The target is KAD from Hepatospora eriocheir, and the sequence used here may be one domain of it.

Target sequence: MEAIYFSFIGKPGCGKSTILKQINEEYHVNVIFLGEELRKRKLVNGSDLLSTEKLECILEEMIKGIKQTHADKKEITIIFDGFPRTLSQISGKFPLKSTFVINIDENVAKERINNRKGNRNDDKDNKVIEERFKKFFKETQPAIENLKSLDLVIEIDGNKSKEEVYKKVKDVIEEKKYFKKKI

Starting binder, a 69-residue minibinder: MSEKVREFLREERENMKKAGKRALEELLEYAEERGKTSEEIVKEADEFLRGFIEGSAELLARRLKRVLK

Folding the sequences together gives this model.
Amino acid sequence: MEAIYFSFIGKPGCGKSTILKQINEEYHVNVIFLGEELRKRKLVNGSDLLSTEKLECILEEMIKGIKQTHADKKEITIIFDGFPRTLSQISGKFPLKSTFVINIDENVAKERINNRKGNRNDDKDNKVIEERFKKFFKETQPAIENLKSLDLVIEIDGNKSKEEVYKKVKDVIEEKKYFKKKI
Amino acid sequence: MSEKVREFLREERENMKKAGKRALEELLEYAEERGKTSEEIVKEADEFLRGFIEGSAELLARRLKRVLK
């Protein structure tokens, strides 16, 4: 059994969750929603960070379960959501075939998030978005730049409409033959 | 040690330099767009560089283990 690894990395408000749900419906892929798993395990408490080794152990457990569910297959595709987030997390333990990076301007992200909440311009929500962008530039951008130096990044313009963003992602998937279609 | 290790270290050094420069440029552009003062930008850059050095060392150590196995 061989596992082929991909990652989706996106700035806050880029629509990554919607894209991954649509990909999960259209393609034979296994999405690991790490954020959900950490919450389920009660391992997400504010600024407390897990070591890279502990995160890798959790990911190995989840991958093992996926492999057992697909024991009759020679190859499976795994997509990380919420990993990697830092330089230390790109060690090569799960060698990435490619990484989709969905970029979005902070102002566009604020507009999309506020529109989902009924067009309220909430100062608390805007401050949360600003802190998430700042954290992204400080912690995640260096990992992205390292992956770029290895030719492992595909950048997607997340400022486009939801439909355009998803079409661009699909075009890349199909051109590169990354994922097998279900239908 | 082997030529494999020396080539790895040379490549990682160049990759780290590029990644650090590009990531710092992104951070500084973001800070300027948000209207940060010069003092705030220096503080942001200092915090970035400290985290980058720590993360790079950890990444290098983990990747070196794979080259040596």
């Amino acid at each position: 059994m061989e596992a082929i690894y991909f990652s989706f990395i996106g700035k806050p408000g880029c629509g990554k969750s919607t894209i991954l749900k649509q990909i999960n419906e259209e393609y034979h892929v296994n999405v690991i929603f790490l954020g959900e798993e950490l919450r389920k395990r009660k391992l997400v408490n504010g600024s407390d960070l897990l070591s890279t080794e502990k995160l890798e152990c959790i990911l190995e457990e989840m991958i093992k379960g996926i492999k057992q569910t697909h024991a009759d297959k020679k190859e499976i595709t795994i997509i990380f959501d919420g990993f990697p987030r830092t330089l230390s997390q790109i060690s090569g333990k799960f060698p990435l075939k490619s990484t989709f990076v969905i970029n979005i301007d902070e102002n566009v992200a604020k507009e999309r998030i506020n529109n989902r909440k009924g067009n309220r311009n909430d100062d608390k929500d805007n401050k949360v978005i600003e802190e998430r962008f700042k954290k992204f530039f400080k912690e995640t951008q260096p990992a992205i730049e390292n992956l770029k130096s290895l030719d492992l990044v595909i950048e997607i313009d997340g400022n486009k409409s939801k439909e355009e963003v998803y079409k661009k992602v699909k075009d890349v998937i199909e051109e590169k033959k990354y994922f097998k279609k279900k239908i | 040690m082997s030529e494999k290790v020396r080539e790895f270290l040379r490549e990682e050094r160049e990759n780290m330099k590029k990644a650090g420069k590009r990531a710092l440029e992104e951070l500084l552009e973001y800070a300027e767009e948000r209207g940060k003062t010069s003092e705030e930008i220096v503080k942001e850059a200092d915090e970035f560089l400290r985290g980058f050095i720590e993360g790079s060392a950890e990444l290098l150590a983990r990747r070196l283990k794979r080259v040596l196995k």

Every structure, contact and score below comes from computer prediction, a reasonable guess at how the proteins behave and not a laboratory measurement.

The first step makes the substitution S to D at position 56, in the binder's helix 2. The variant scores far below the incumbent, which at this point is the starting design. S56 only grazes the target's L87, a nonpolar side chain. With D56 the model no longer settles on a trustworthy placement, so there are no new contacts to read. A likely reason is that D brings a negative charge to a spot beside a greasy neighbor. The incumbent stays.

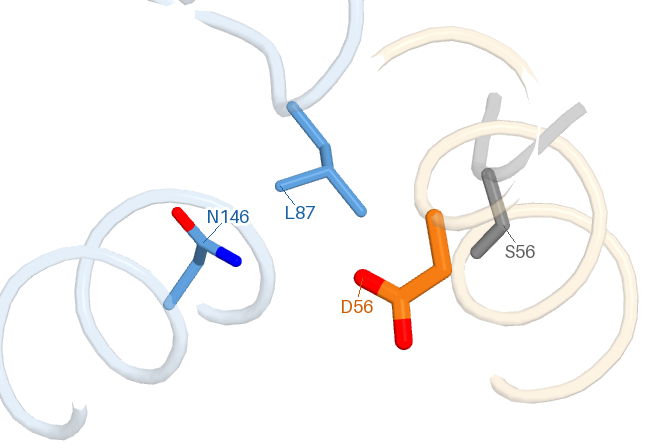
S to D at position 56, near the target's L87 and N146, with the old side chain in gray, the new one in orange and target residues in blue. In every panel, a dashed line is a polar contact in that particular model; a bond that most other predictions lack is treated as absent in the text.

Next comes N to D at position 15, in helix 1. By the score this variant is inferior to the incumbent, though not by the widest of margins. N15 rests against the target's S149, and the model cannot place D15 with confidence. N and D are nearly the same size, so the added negative charge is the probable culprit. The starting design remains the incumbent.

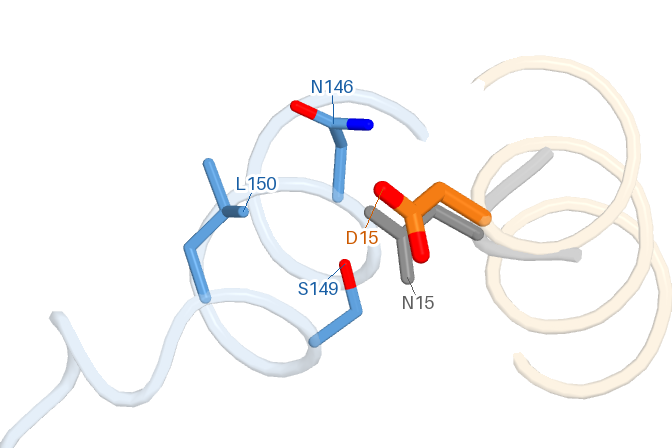
N to D at position 15, with the target's N146, S149 and L150.

The third step puts I in place of F at position 48, in helix 2, and the result scores far below the incumbent. F48 lies against the target's K138 and P142. The I48 variant has no reliable pose, so its contacts can't be compared. I is nonpolar too, but it is smaller and has no aromatic ring, which may leave this contact underfilled. The substitution is dropped.

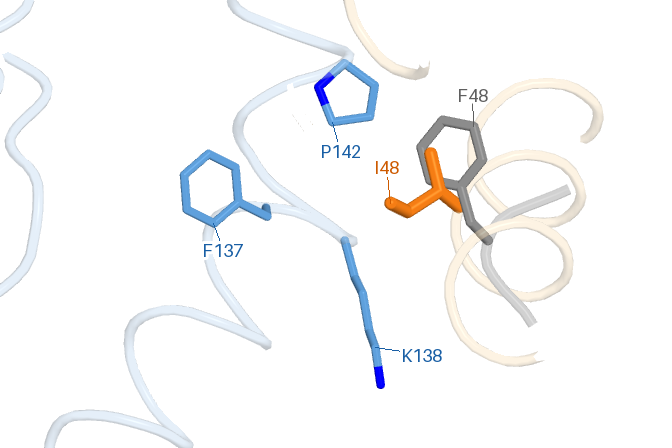
F to I at position 48, with the target's F137, K138 and P142.

At position 59, also in helix 2, L gives way to S. This variant scores above the incumbent and replaces it. L59 packs against the target's L87 and I90. S59 keeps the contact with L87, and its side chain hydrogen-bonds to the backbone of I90. The neighborhood shifts as well: the binder's M16 now reaches L87 and R62 bonds to the backbone of S88, while R62 loses its salt bridge with E56, R63 its hydrogen bond to N146, and Y30 its bond to the backbone of E130. The gain probably owes something to a small polar group meeting exposed backbone, but with so many contacts moving, that is only part of a possible explanation.

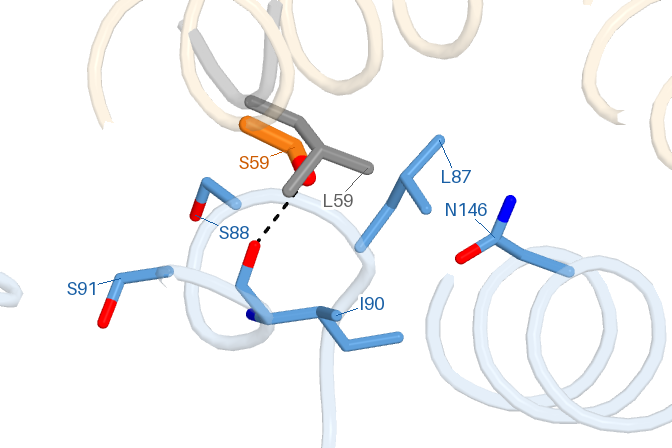
L to S at position 59, with the target's L87, S88, I90, S91 and N146.

With S59 in place, the next substitution is R to H at position 62, one helical turn further along. It scores about level with the incumbent, so the incumbent is kept. R62 touches T52 and S91, forms a salt bridge with the target's E53 and bonds to the backbone of S88. H62 retains only the contacts with T52 and S91. Losing a charge pair might be expected to cost something, and the small rearrangements along helix 1 don't clearly show what makes up for it.

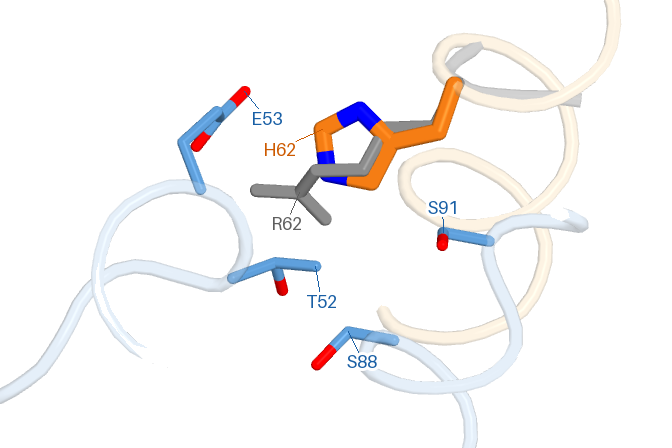
R to H at position 62, with the target's T52, E53, S88 and S91.

Position 55, in helix 2, now changes from G to A. The variant is far superior to the incumbent by the score and takes its place. G55 has no side chain and merely brushes L87 and S88, whereas A55 packs against L87. Two contacts lost earlier also return: Y30 with the backbone of E130, and R63 with N146. The simplest inference is that one small nonpolar group suits the space beside L87.

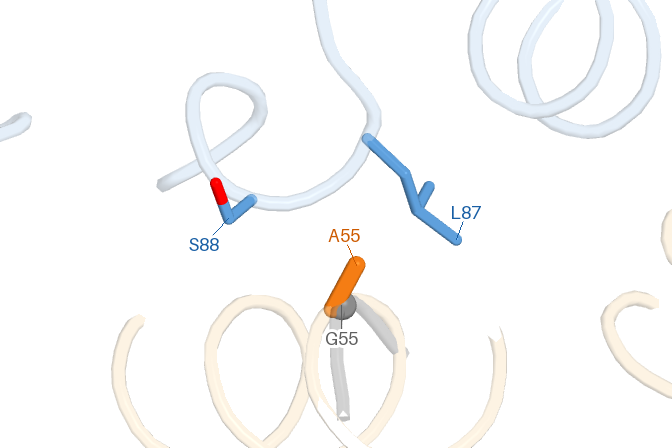
G to A at position 55, with the target's L87 and S88.

The following step swaps M for N at position 16, in helix 1, and scores below the incumbent. M16 packs on the target's L87 and N146. N16 loses L87 and hardly meets N146, and R63's hydrogen bond to N146 disappears too. N is shorter and polar, so it is plausibly a poor partner for L87. The incumbent, with A55 and S59, carries on.

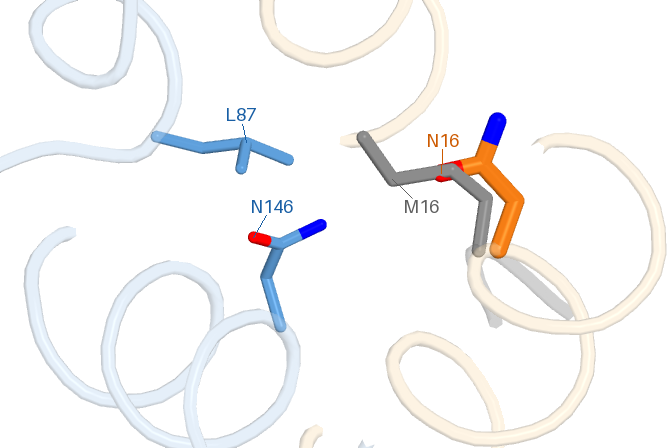
M to N at position 16, with the target's L87 and N146.

Position 55 comes up again, this time from A to M. The variant scores far below the incumbent. A55 sits snugly on L87, but M55 yields no dependable pose. M is nonpolar like A but much longer, so size is the likelier problem than polarity. A55 stays.

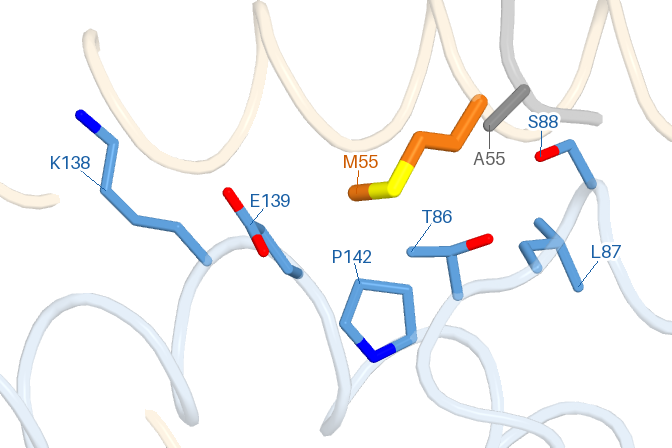
A to M at position 55, with the target's T86, L87, S88, K138, E139 and P142.

Helix 1 is next, with A to K at position 19. This one is far inferior to the incumbent by the score. A19 packs on the target's E145 and N146, and K19 leaves the model without a confident arrangement. On charge alone, K might look attractive next to the acidic E145, so the more probable obstacle is its length where a small residue had fitted. Nothing is carried forward.

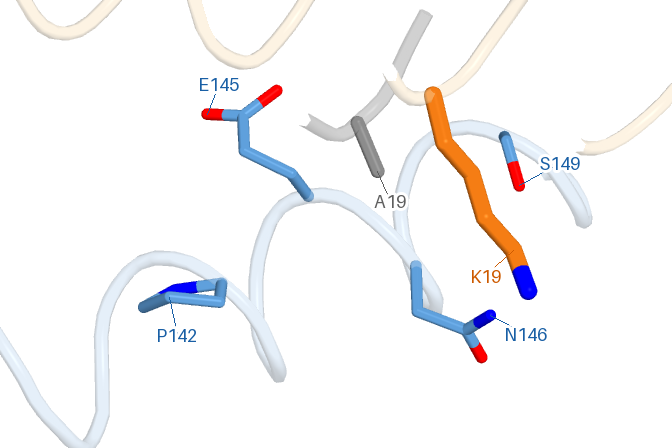
A to K at position 19, with the target's P142, E145, N146 and S149.

The tenth step makes two substitutions in helix 2 together: F to H at position 48 and R to K at position 66. The pair scores far below the incumbent. F48 packs on K138 and P142, while R66 hydrogen-bonds to the backbone of S91 and lies along G92 and K93, despite sharing a positive charge with K93. Neither new side chain can be located reliably. H is smaller and more polar than F, which may hurt at position 48, but the step can't say how the blame divides. Both are discarded.

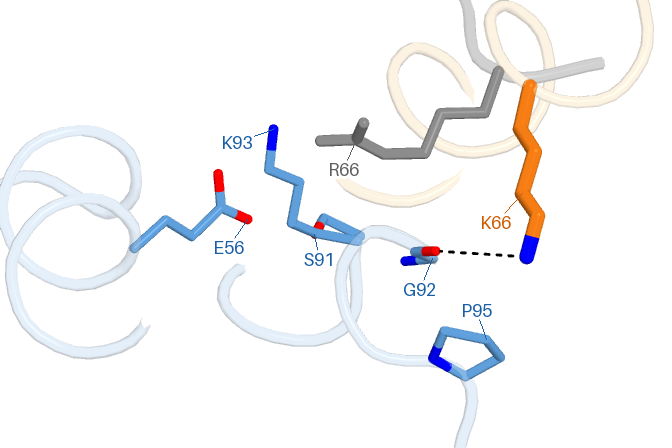
R to K at position 66, with the target's E56, S91, G92, K93 and P95.

Another pair follows in helix 2: E to Q at position 44 and R to L at position 63. Together they score far below the incumbent. E44 forms a salt bridge with the target's K134, and R63 packs on I90 and S91 while hydrogen-bonding to N146. The variant has no pose worth interpreting. Q has no charge to offer K134 and L cannot hydrogen-bond to N146 through its side chain, so either loss could matter. The two are not separated, and the incumbent stands.

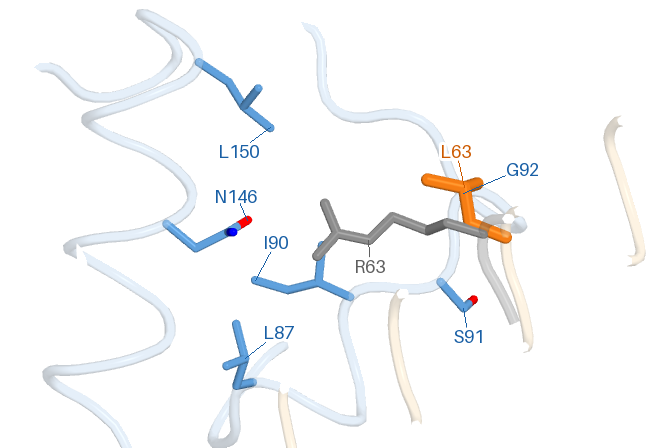
R to L at position 63, with the target's L87, I90, S91, G92, N146 and L150.

Now R becomes K at position 34, near the end of helix 1, and S becomes A at position 56 in helix 2. The double variant scores above the incumbent and succeeds it. R34 pairs with the target's E130. K34 pairs with both E130 and E106, although the positively charged K110 is close by. A56 skims L87 much as S56 did. A second acidic partner for K34 offers a reasonable explanation, but because the substitutions arrive together, neither can claim the gain.

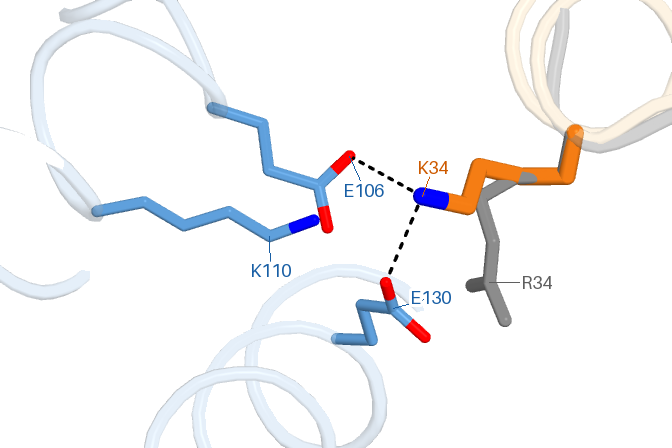
R to K at position 34, with the target's E106, K110 and E130.

In helix 2, F to T at position 52 comes next, and it scores far below the incumbent. F52 packs on L87 and P142, which T52 scarcely reaches. M16 also lets go of L87 and N146, and L27 loses K138. T is much smaller and partly polar, so it probably cannot fill the nonpolar space that F occupies. F52 is retained.

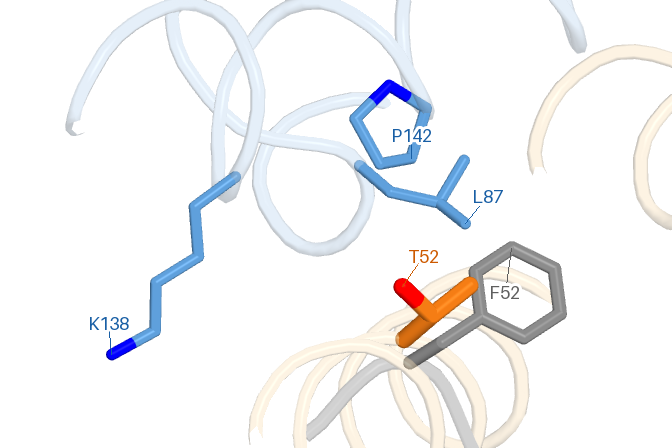
F to T at position 52, with the target's L87, K138 and P142.

Position 59 returns with S to F. By the score, this variant is far inferior to the incumbent. S59 bonds to the backbone of L87 and I90 and also packs on L87. F59 still packs on both residues but gives up those hydrogen bonds. Nearby, R62 regains a salt bridge with E56 but loses the backbone of S88, and R63 loses I90 and N146. A bulky side chain that cannot hydrogen-bond seems a poor exchange here. S59 remains.

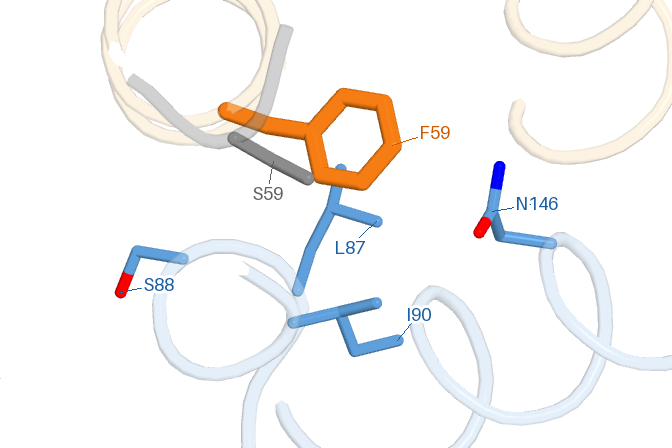
S to F at position 59, with the target's L87, S88, I90 and N146.

Two substitutions near the end of helix 2 are then combined: R to H at position 62 and R to Y at position 66. The score is about even with the incumbent's, and the incumbent is kept. H62 trades the salt bridge with E53 for a hydrogen bond and still packs on S91. Y66 gives up its bond to the backbone of S91 but continues to cover G92 and K93. R63 gains hydrogen bonds around I90 and S91, which may offset some of the losses.

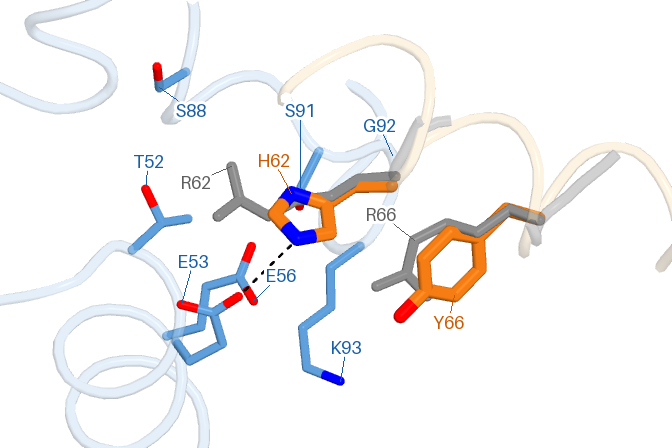
R to H at position 62 and R to Y at position 66, with the target's T52, E53, E56, S88, S91, G92 and K93.

The next pair spans both helices: L to W at position 27 in helix 1, and E to L at position 58 in helix 2. It scores below the incumbent. L27 packs on F137 and K138, and W27 adds K134. L58 still touches S88, as E58 did. Elsewhere, however, E44 and E47 lose their salt bridges with K134 and K138, and A23 loses Q141. The bulk of W may disturb those charge pairs, but the step doesn't isolate it. Neither substitution is carried on.

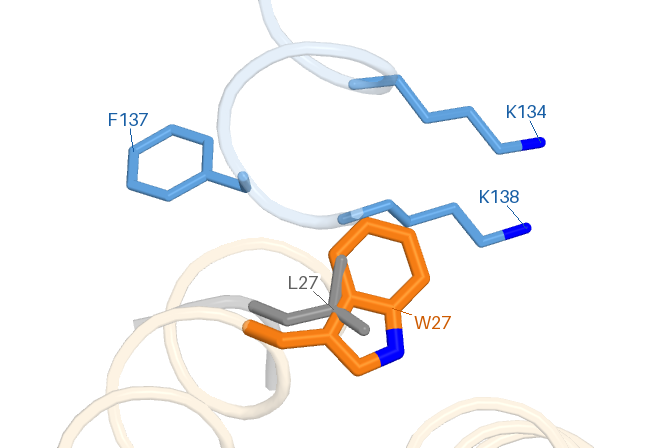
L to W at position 27, with the target's K134, F137 and K138.

At position 26, in helix 1, E changes to F. This variant scores far below the incumbent. E26 packs on F137 and Q141 and sits near E145, which carries the same negative charge. F would remove that repulsion and could suit the aromatic F137, yet the model finds no confident pose. The contacts don't explain the drop. E26 stays.

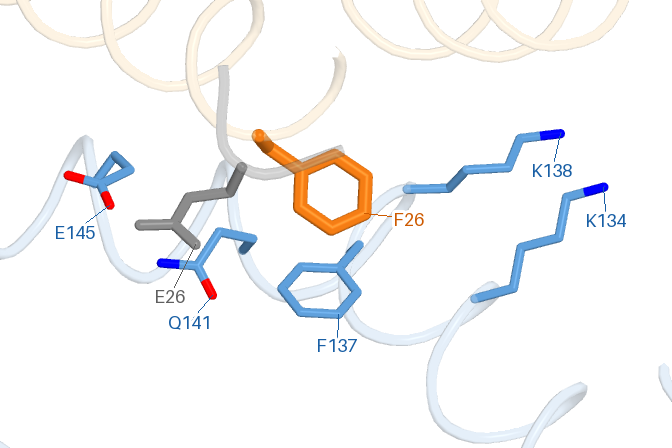
E to F at position 26, with the variant laid onto the earlier design's pose near the target's K134, F137, K138, Q141 and E145.

The best design overall is therefore the incumbent set by the paired substitutions at positions 34 and 56. It differs from the start by K34, A55, A56 and S59, and it scores far above it.

Best design: MSEKVREFLREERENMKKAGKRALEELLEYAEEKGKTSEEIVKEADEFLRGFIEAAAESLARRLKRVLK

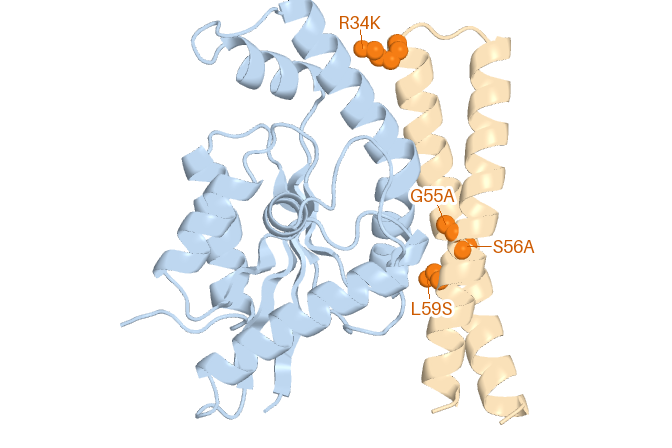
The whole complex, with the target in pale blue, the binder in pale orange and the side chains that differ from the start as orange spheres.

What does this target want from a binder? Around L87, the predictions favor a close nonpolar fit of carefully chosen sizes. Position 52 keeps a large aromatic F, position 16 a flexible nonpolar M, and position 55 a small A, since G leaves space unused and M appears too long. Position 59 favors a small polar S that can bond to the backbone of L87 and I90, ahead of L and well ahead of F. Position 56 tolerates S or A but not D, though A was tried only alongside K34.

Against K138 and P142, F48 is the side chain to keep: I fares far worse, and H does too, albeit in a pair. On helix 1, position 19 wants to stay small and position 15 uncharged. The target's basic K134 and K138 face the binder's acidic E44 and E47, while its acidic E106 and E130 face a positive charge at position 34. These charge pairs look worth preserving, although no step tests any of them alone.

Near E53 and S91 there is more freedom. H at position 62 scores about the same as R, even with Y at position 66. K at position 66 remains unresolved, because it was tried only with H48. What the predictions advise against, then, is added negative charge at positions 15 and 56, long side chains at 19 and 55, and small or polar replacements for the large nonpolar residues at 16, 48 and 52.